Substitutions in a nanobody designed against a Mammaliicoccus sciuri DUF4440 protein

The target was a DUF4440 domain-containing protein from Mammaliicoccus sciuri.

Target sequence: MDASNRKDKSFILNLLDEDFKEIGKSGRMIYKRDIEEGTLHTFDYEISDFIVEKIQKGIVLTTYELINKTDHITTKRSTLWIRKQSEWKMRFHQGTTVKK

Starting nanobody, numbered sequentially along the chain: QVQLVESGGGMVQPGGSLRLSCAASGFTFSNYFMSWVRRAPGKGPEWVSYIMGQGDITIYADSVKGRFTISRDNAKNTLYLQMNSLKPEDTALYYCARTPPDPHSGLDYWGQGTQVTVSS

Co-folded model of the target and the binder:
Amino acid sequence: MDASNRKDKSFILNLLDEDFKEIGKSGRMIYKRDIEEGTLHTFDYEISDFIVEKIQKGIVLTTYELINKTDHITTKRSTLWIRKQSEWKMRFHQGTTVKK
Amino acid sequence: QVQLVESGGGMVQPGGSLRLSCAASGFTFSNYFMSWVRRAPGKGPEWVSYIMGQGDITIYADSVKGRFTISRDNAKNTLYLQMNSLKPEDTALYYCARTPPDPHSGLDYWGQGTQVTVSS
């Protein structure tokens, strides 16, 4: 599925706002360009506690828990979504590792 | 144990309509984002549409905006794609796919696909 991984990347890039930002695990900032230049990953995961909060018209916050079943690390995730030109885009993403 | 089964494809004239369905099992459907992806003859996969777990956010590729509508019924564990004003360029094998909600992951589970053929 190598060709489909390249097409999946086009999908992700379509999902990201041009001003997309993410705070990575190390505290490093990740921008849309970094996603463009990087490689998409696949892993076995489970998602729980997915919550959608409408902050205001055109601004949505989502939060969820993600369990990576490959390395057994659990994170809590947040994504800020904004609506531009009738389309929703990810504006910000951050994961925080859940300590046991 | 994740299973995705597409149905509803067929042959249709240009300008016609079709409604695709995808039956999902083996996971908590409402927690996951879902996509429709298509593969035209001789081409790689092309993302078509994306829907959030509760249906609050829907996103479309430019080539299908205004013509296709993605929806889901979480009580029935079913994803839908309503396709209107079909064009010969929409001819493809259409897949239902489970989509990670994070910005670094590709699509992880795919169905077997349902064929849509648009010809005059």

All structures and binding outcomes were predicted in silico rather than measured.

The predicted effect of Y32L on binding was neutral. In CDR1 of the binder, Y32 had rested against target Y45 and I47 and hydrogen-bonded to the I47 backbone. Leucine kept only the nonpolar contact with I47, but binder R98 moved against Y45, which may have compensated. The starting design remained the parent.

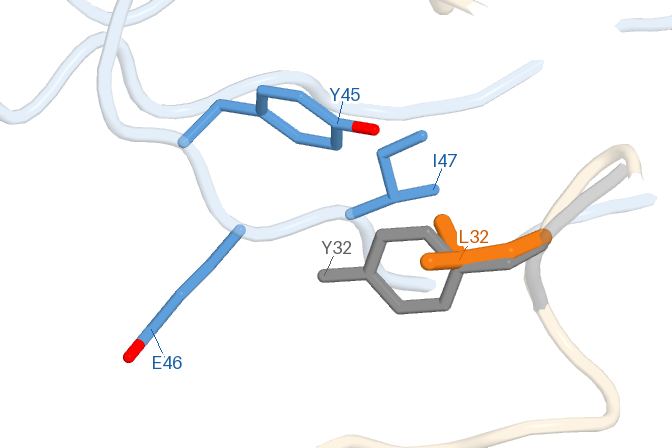
Binder Y32L beside target Y45 and I47, with the old side chain in gray, the new one in orange and target residues in blue. Throughout, dashed lines are the polar contacts of just the one model drawn; the discussion ignores those that don't recur across predictions.

In the N31R mutant, the binder's modelled hold on the target was essentially unchanged. Arginine lost the hydrogen bond from this CDR1 position to the backbone of target I47 and only grazed that residue. New hydrogen bonds elsewhere, including one from binder Y32 to the target Y45 backbone, possibly offset the loss. The substitution was not kept.

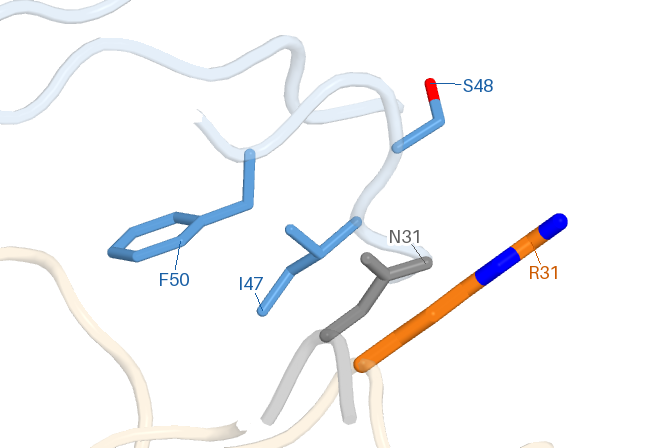
Binder N31R near target I47, S48 and F50.

N31Y+M52K was expected to weaken the complex greatly and was discarded. The mutant could not be placed reliably on the target, so its contacts were unknown. In the parent, CDR2 residue M52 lay against target F50, V52, T62 and W81, a largely nonpolar patch likely to suit a charged lysine poorly, although the effects of the two substitutions could not be separated.

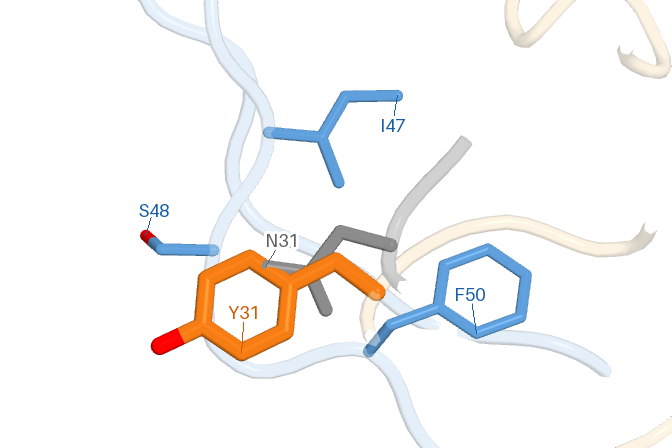
Binder N31Y with target I47, S48 and F50.

The I57M mutant, set against the parent, was a weaker predicted binder and was dropped. Methionine at this CDR2 position kept the contacts of isoleucine with target W81 and W88 and also reached V60, so the contacts did not explain the decline.

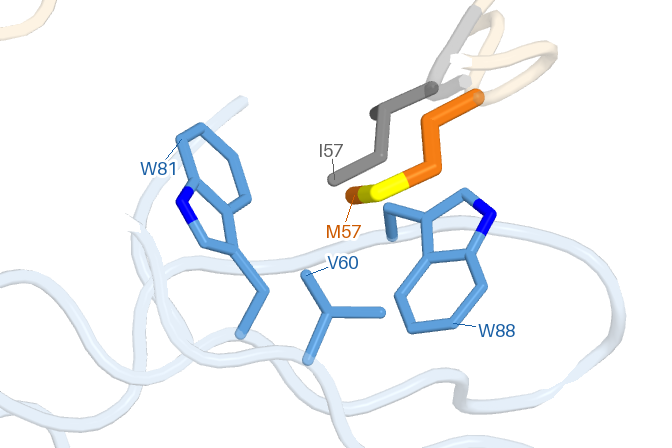
Binder I57M among target V60, W81 and W88.

L107A gave no appreciable change in computed affinity and was not adopted. Shortening this CDR3 side chain removed its contact with target F11 and left only a faint one with T42. Binder W47 and Y50 still met F11, which may have made the leucine dispensable.

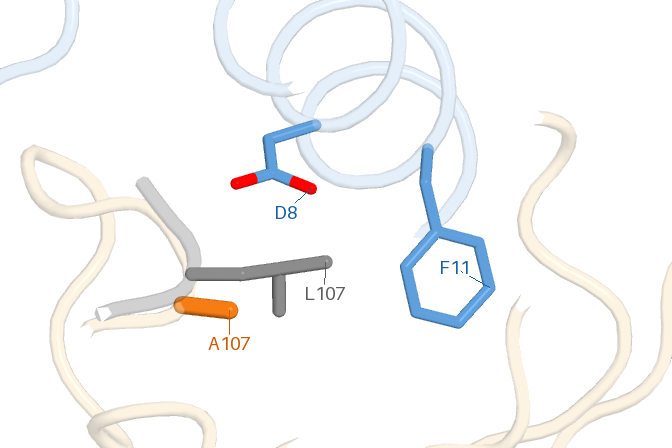
Binder L107A near target D8 and F11.

The modelled effect of Y50F+P103F was neutral, and the parent was retained. Without its hydroxyl, binder position 50 in CDR2 still met target F11 and W81 but lost L15. In CDR3, F103 kept the contacts of proline with target F20 and H93 and added I12, L16, I35 and M90, while binder H104 no longer lay against target E22. The wider nonpolar contact either added little or was cancelled by the losses.

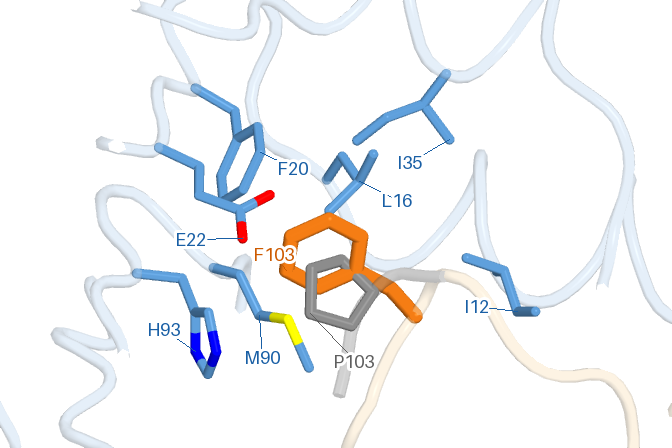
Binder P103F among target I12, L16, F20, I35, M90 and H93.

In the D108N mutant, the predicted hold on the target was stronger. The CDR3 aspartate had touched and hydrogen-bonded to target Y45, whereas asparagine lay against target T42 and bonded to the F43 backbone. Binder R98 took over at Y45, gaining both close contact and a hydrogen bond to its backbone. An amide can donate a hydrogen bond to a backbone carbonyl, as a carboxylate cannot, which plausibly favored this arrangement. The mutant became the parent.

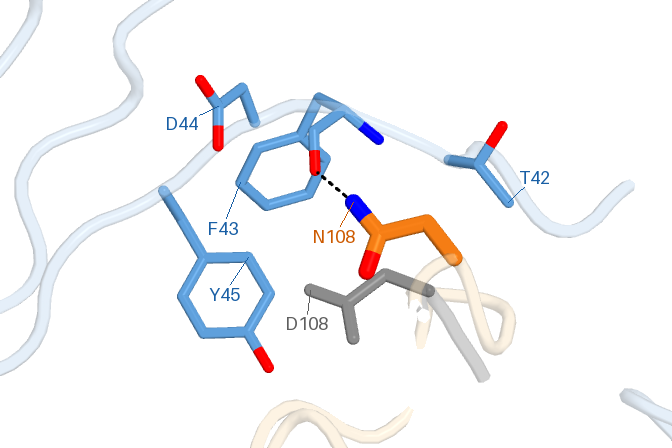
Binder D108N beside target T42, F43 and Y45.

T99F+G106R was expected to leave the strength of the complex about the same and was not carried forward. In CDR3, T99 had only brushed target Y45, while phenylalanine reached the nonpolar side chains of target L15, W81 and M90. R106 preserved the main-chain hydrogen bond of glycine with target H41 and added a bond to N5. Binder P100 and P101 shifted their contacts, suggesting that the loop adjusted without net benefit.

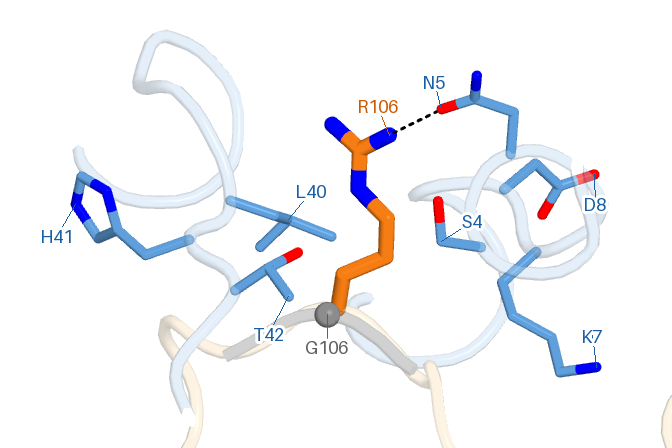
Binder G106R near target N5, D8 and H41.

Compared with the parent, M52N was a far weaker binder in the prediction and was rejected. Methionine had fitted against target F50, V52, T62 and W81, but the shorter, polar asparagine scarcely reached F50 and V52. Binder F33 also lost target W81, and binder R98 lost target Y45. The patch appeared to need a long hydrophobic side chain, consistent with the earlier mutant containing M52K.

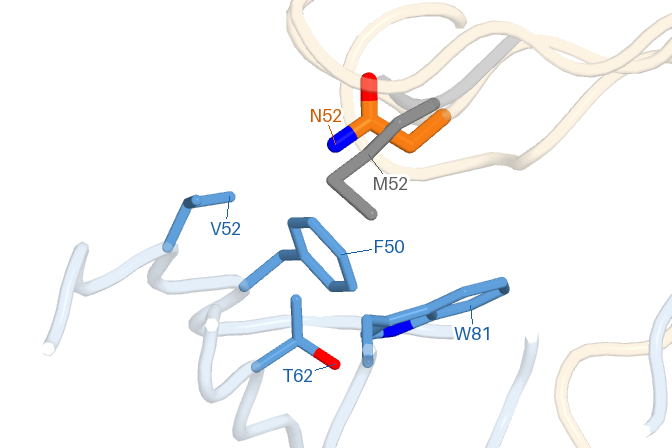
Binder M52N facing target F50, V52, T62 and W81.

G106R alone produced no real change in predicted affinity, so glycine stayed. Arginine kept the main-chain bond with target H41, lay along S4, N5 and L40, and formed a salt bridge with D8. The cost of desolvating and ordering a long charged side chain may have balanced these additions.

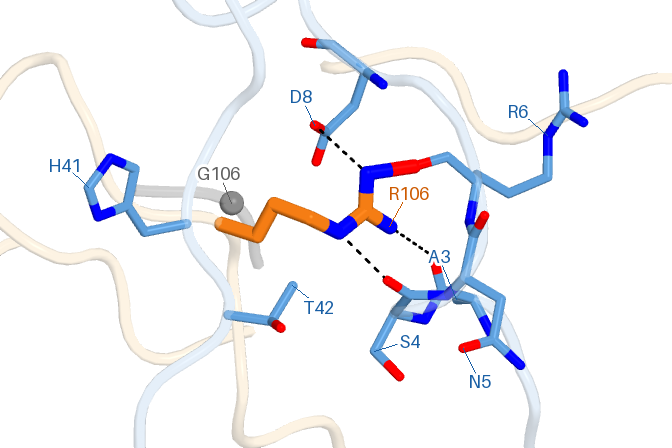
Binder G106R with target S4, N5, D8 and H41.

The computed effect of P103Q was neutral, and it was set aside. Glutamine retained target F20 and H93, exchanged M90 for I35 and hydrogen-bonded to E22. Its neighbor, binder H104, lost both its contact with target I35 and its main-chain bond with H41, so the loop apparently traded one set of interactions for another.

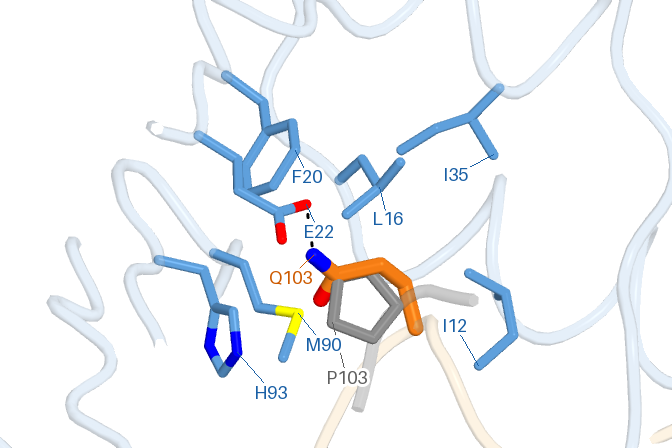
Binder P103Q among target F20, E22, I35 and H93.

In the N31S mutant, the modelled hold on the target was weaker, and asparagine was kept. Serine lost the hydrogen bond to the target I47 backbone, and binder R98 disengaged from target Y45. Because N31R had lost the same I47 bond without penalty in the earlier parent, that bond alone was an insufficient explanation, and the change at R98 may have contributed.

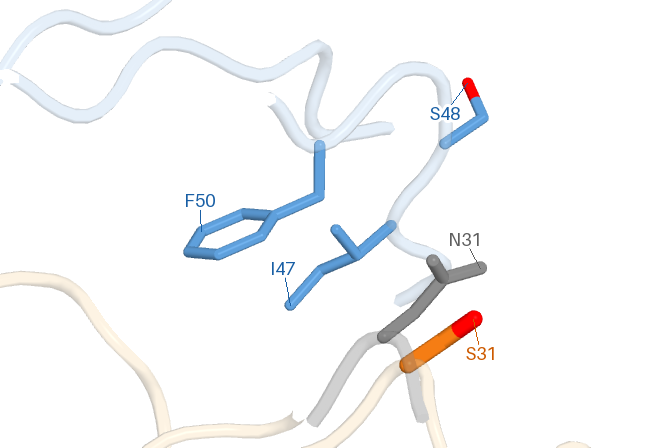
Binder N31S near target I47, S48 and F50.

S35I+T99F was expected to strengthen the complex and became the parent. Binder S35 in CDR1 had made no stable contact, whereas isoleucine met target F11. Binder F99 replaced a marginal contact with target Y45 by a hydrogen bond from its own backbone, and set its ring against target F11, L15 and W81. Fuller coverage of this hydrophobic surface was a likely cause. T99F had brought no gain alongside G106R, but S35I was never tried alone, so the improvement belonged to the pair.

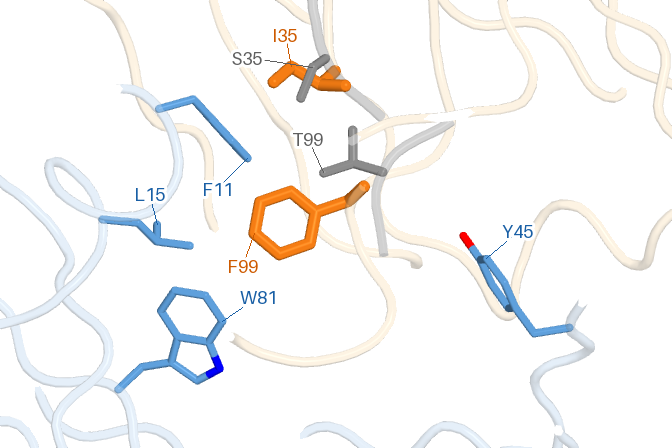
Binder S35I+T99F with target F11, L15, Y45 and W81.

The G106R mutant, set against this new parent, was an equivalent predicted binder and was again left out. Arginine hydrogen-bonded to target N5 and touched D8, L40 and T42, while binder R98 lost its bond to the target Y45 backbone. The main-chain bond with target H41 persisted in every G106R mutant, suggesting that the backbone mattered more here than the side chain.

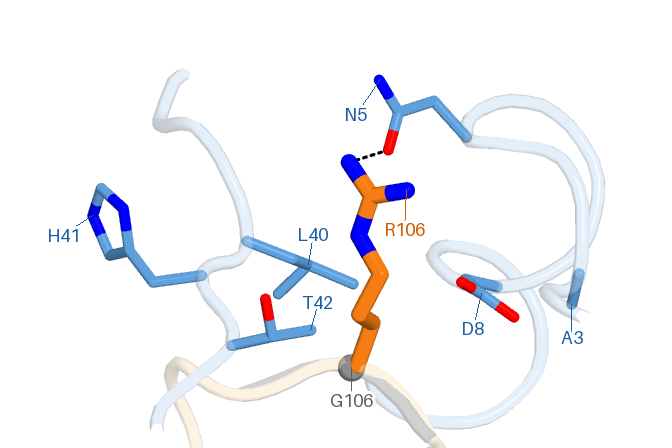
Binder G106R beside target N5, D8, L40, H41 and T42.

I35S+N108D brought a loss in computed affinity, and the parent stood. These reversions left T99F as the only change from the start. Binder S35 no longer reached target F11, and D108 returned to target Y45 at the expense of T42 and F43. Binder R98 lost Y45, and F99 lost target W81. F99 thus seemed insufficient by itself, although the loss could not be divided between the two reversions.

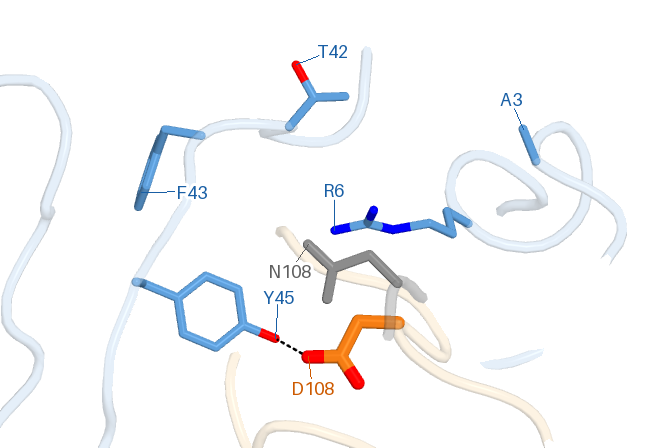
Binder N108D near target T42, F43 and Y45.

The predicted effect of S105F was detrimental, and it was not kept. The CDR3 serine had only skimmed target L40, H41 and F43, while phenylalanine pressed against H41, Y45 and L66. Binder R98 lost its close contact with Y45, and contacts shifted as far away as binder P45 and M52. The bulky ring may have competed for Y45 and altered how the binder sat.

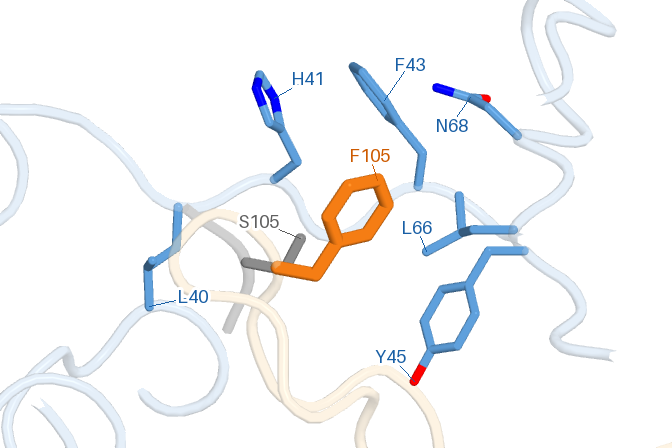
Binder S105F among target H41, F43, Y45 and L66.

In the P101F mutant, the computed hold on the target was weaker, so proline was retained. This CDR3 proline had nestled against target F43, Y45 and L66. Phenylalanine kept the main-chain bond to target Y64 but turned toward I47, F50 and W81, while binder F33 lost F50 and binder F99 lost W81. The new ring probably displaced its neighbors from surface they already covered, and removing proline may also have loosened the loop.

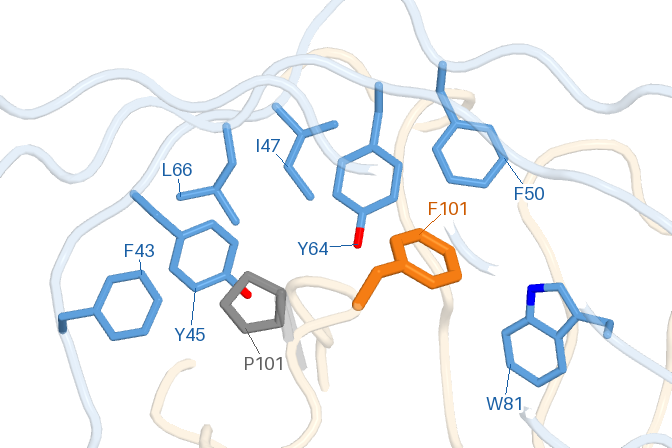
Binder P101F with target F43, Y45, I47, F50, Y64 and W81.

G53S was expected to strengthen the complex and was carried forward. Glycine at this CDR2 position had no lasting contact, whereas serine rested against target F50, and nearby binder D56 gained a salt bridge with target K54. The small side chain may have filled a gap and steadied the loop in a shape that allowed this charge pair.

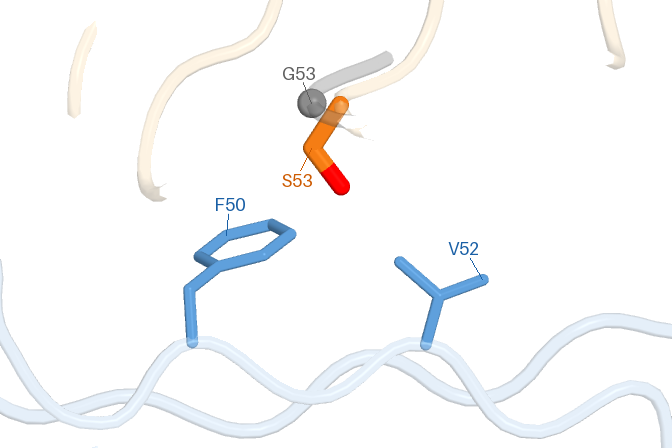
Binder G53S beside target F50 and V52.

The best design overall was S35I+G53S+T99F+D108N. It was predicted to bind far better than the starting nanobody, and its interface was modelled with confidence.

Final sequence: QVQLVESGGGMVQPGGSLRLSCAASGFTFSNYFMIWVRRAPGKGPEWVSYIMSQGDITIYADSVKGRFTISRDNAKNTLYLQMNSLKPEDTALYYCARFPPDPHSGLNYWGQGTQVTVSS

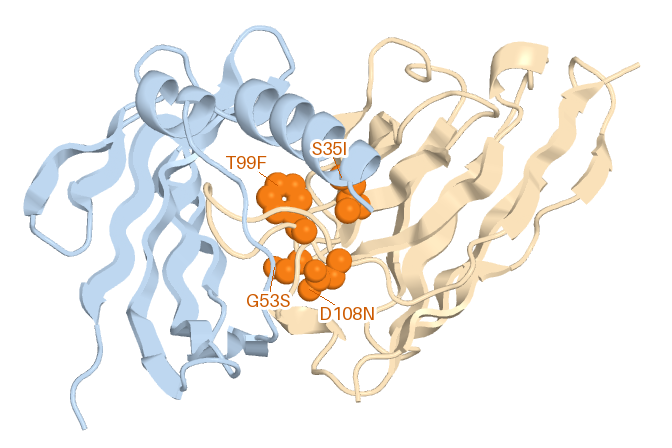
The final complex, with the target in pale blue, the binder in pale orange and the side chains that differ from the start as orange spheres.

Taken together, the predictions favored hydrophobic coverage of target F11, L15, F50, W81 and W88. In the final binder this came mainly from aromatic F33, W47, Y50 and F99 and aliphatic I35, M52, I57 and I59. Position 52 appeared to need a long nonpolar side chain, position 57 preferred isoleucine to methionine, and I35 and F99 were favored as a pair. Around this core, the predictions favored small, neutral polar residues on the binder: N31 bonding to the backbone of target I47 and F50, S53 against target F50, and N108 bonding to the target F43 backbone, leaving target Y45 to binder R98. Binder P101 sat against target F43, Y45 and L66, while binder H104 and G106 paired with the backbone of target H41.

The predictions disfavored a short polar residue, and possibly a charged one, at binder position 52, as well as serine at 31, aspartate at 108 and phenylalanine at 101 or 105. Positions 32, 103, 106 and 107 tolerated the substitutions tried without benefit. Additional contacts alone were a poor guide to predicted affinity, particularly when a larger side chain took target surface from another binder residue.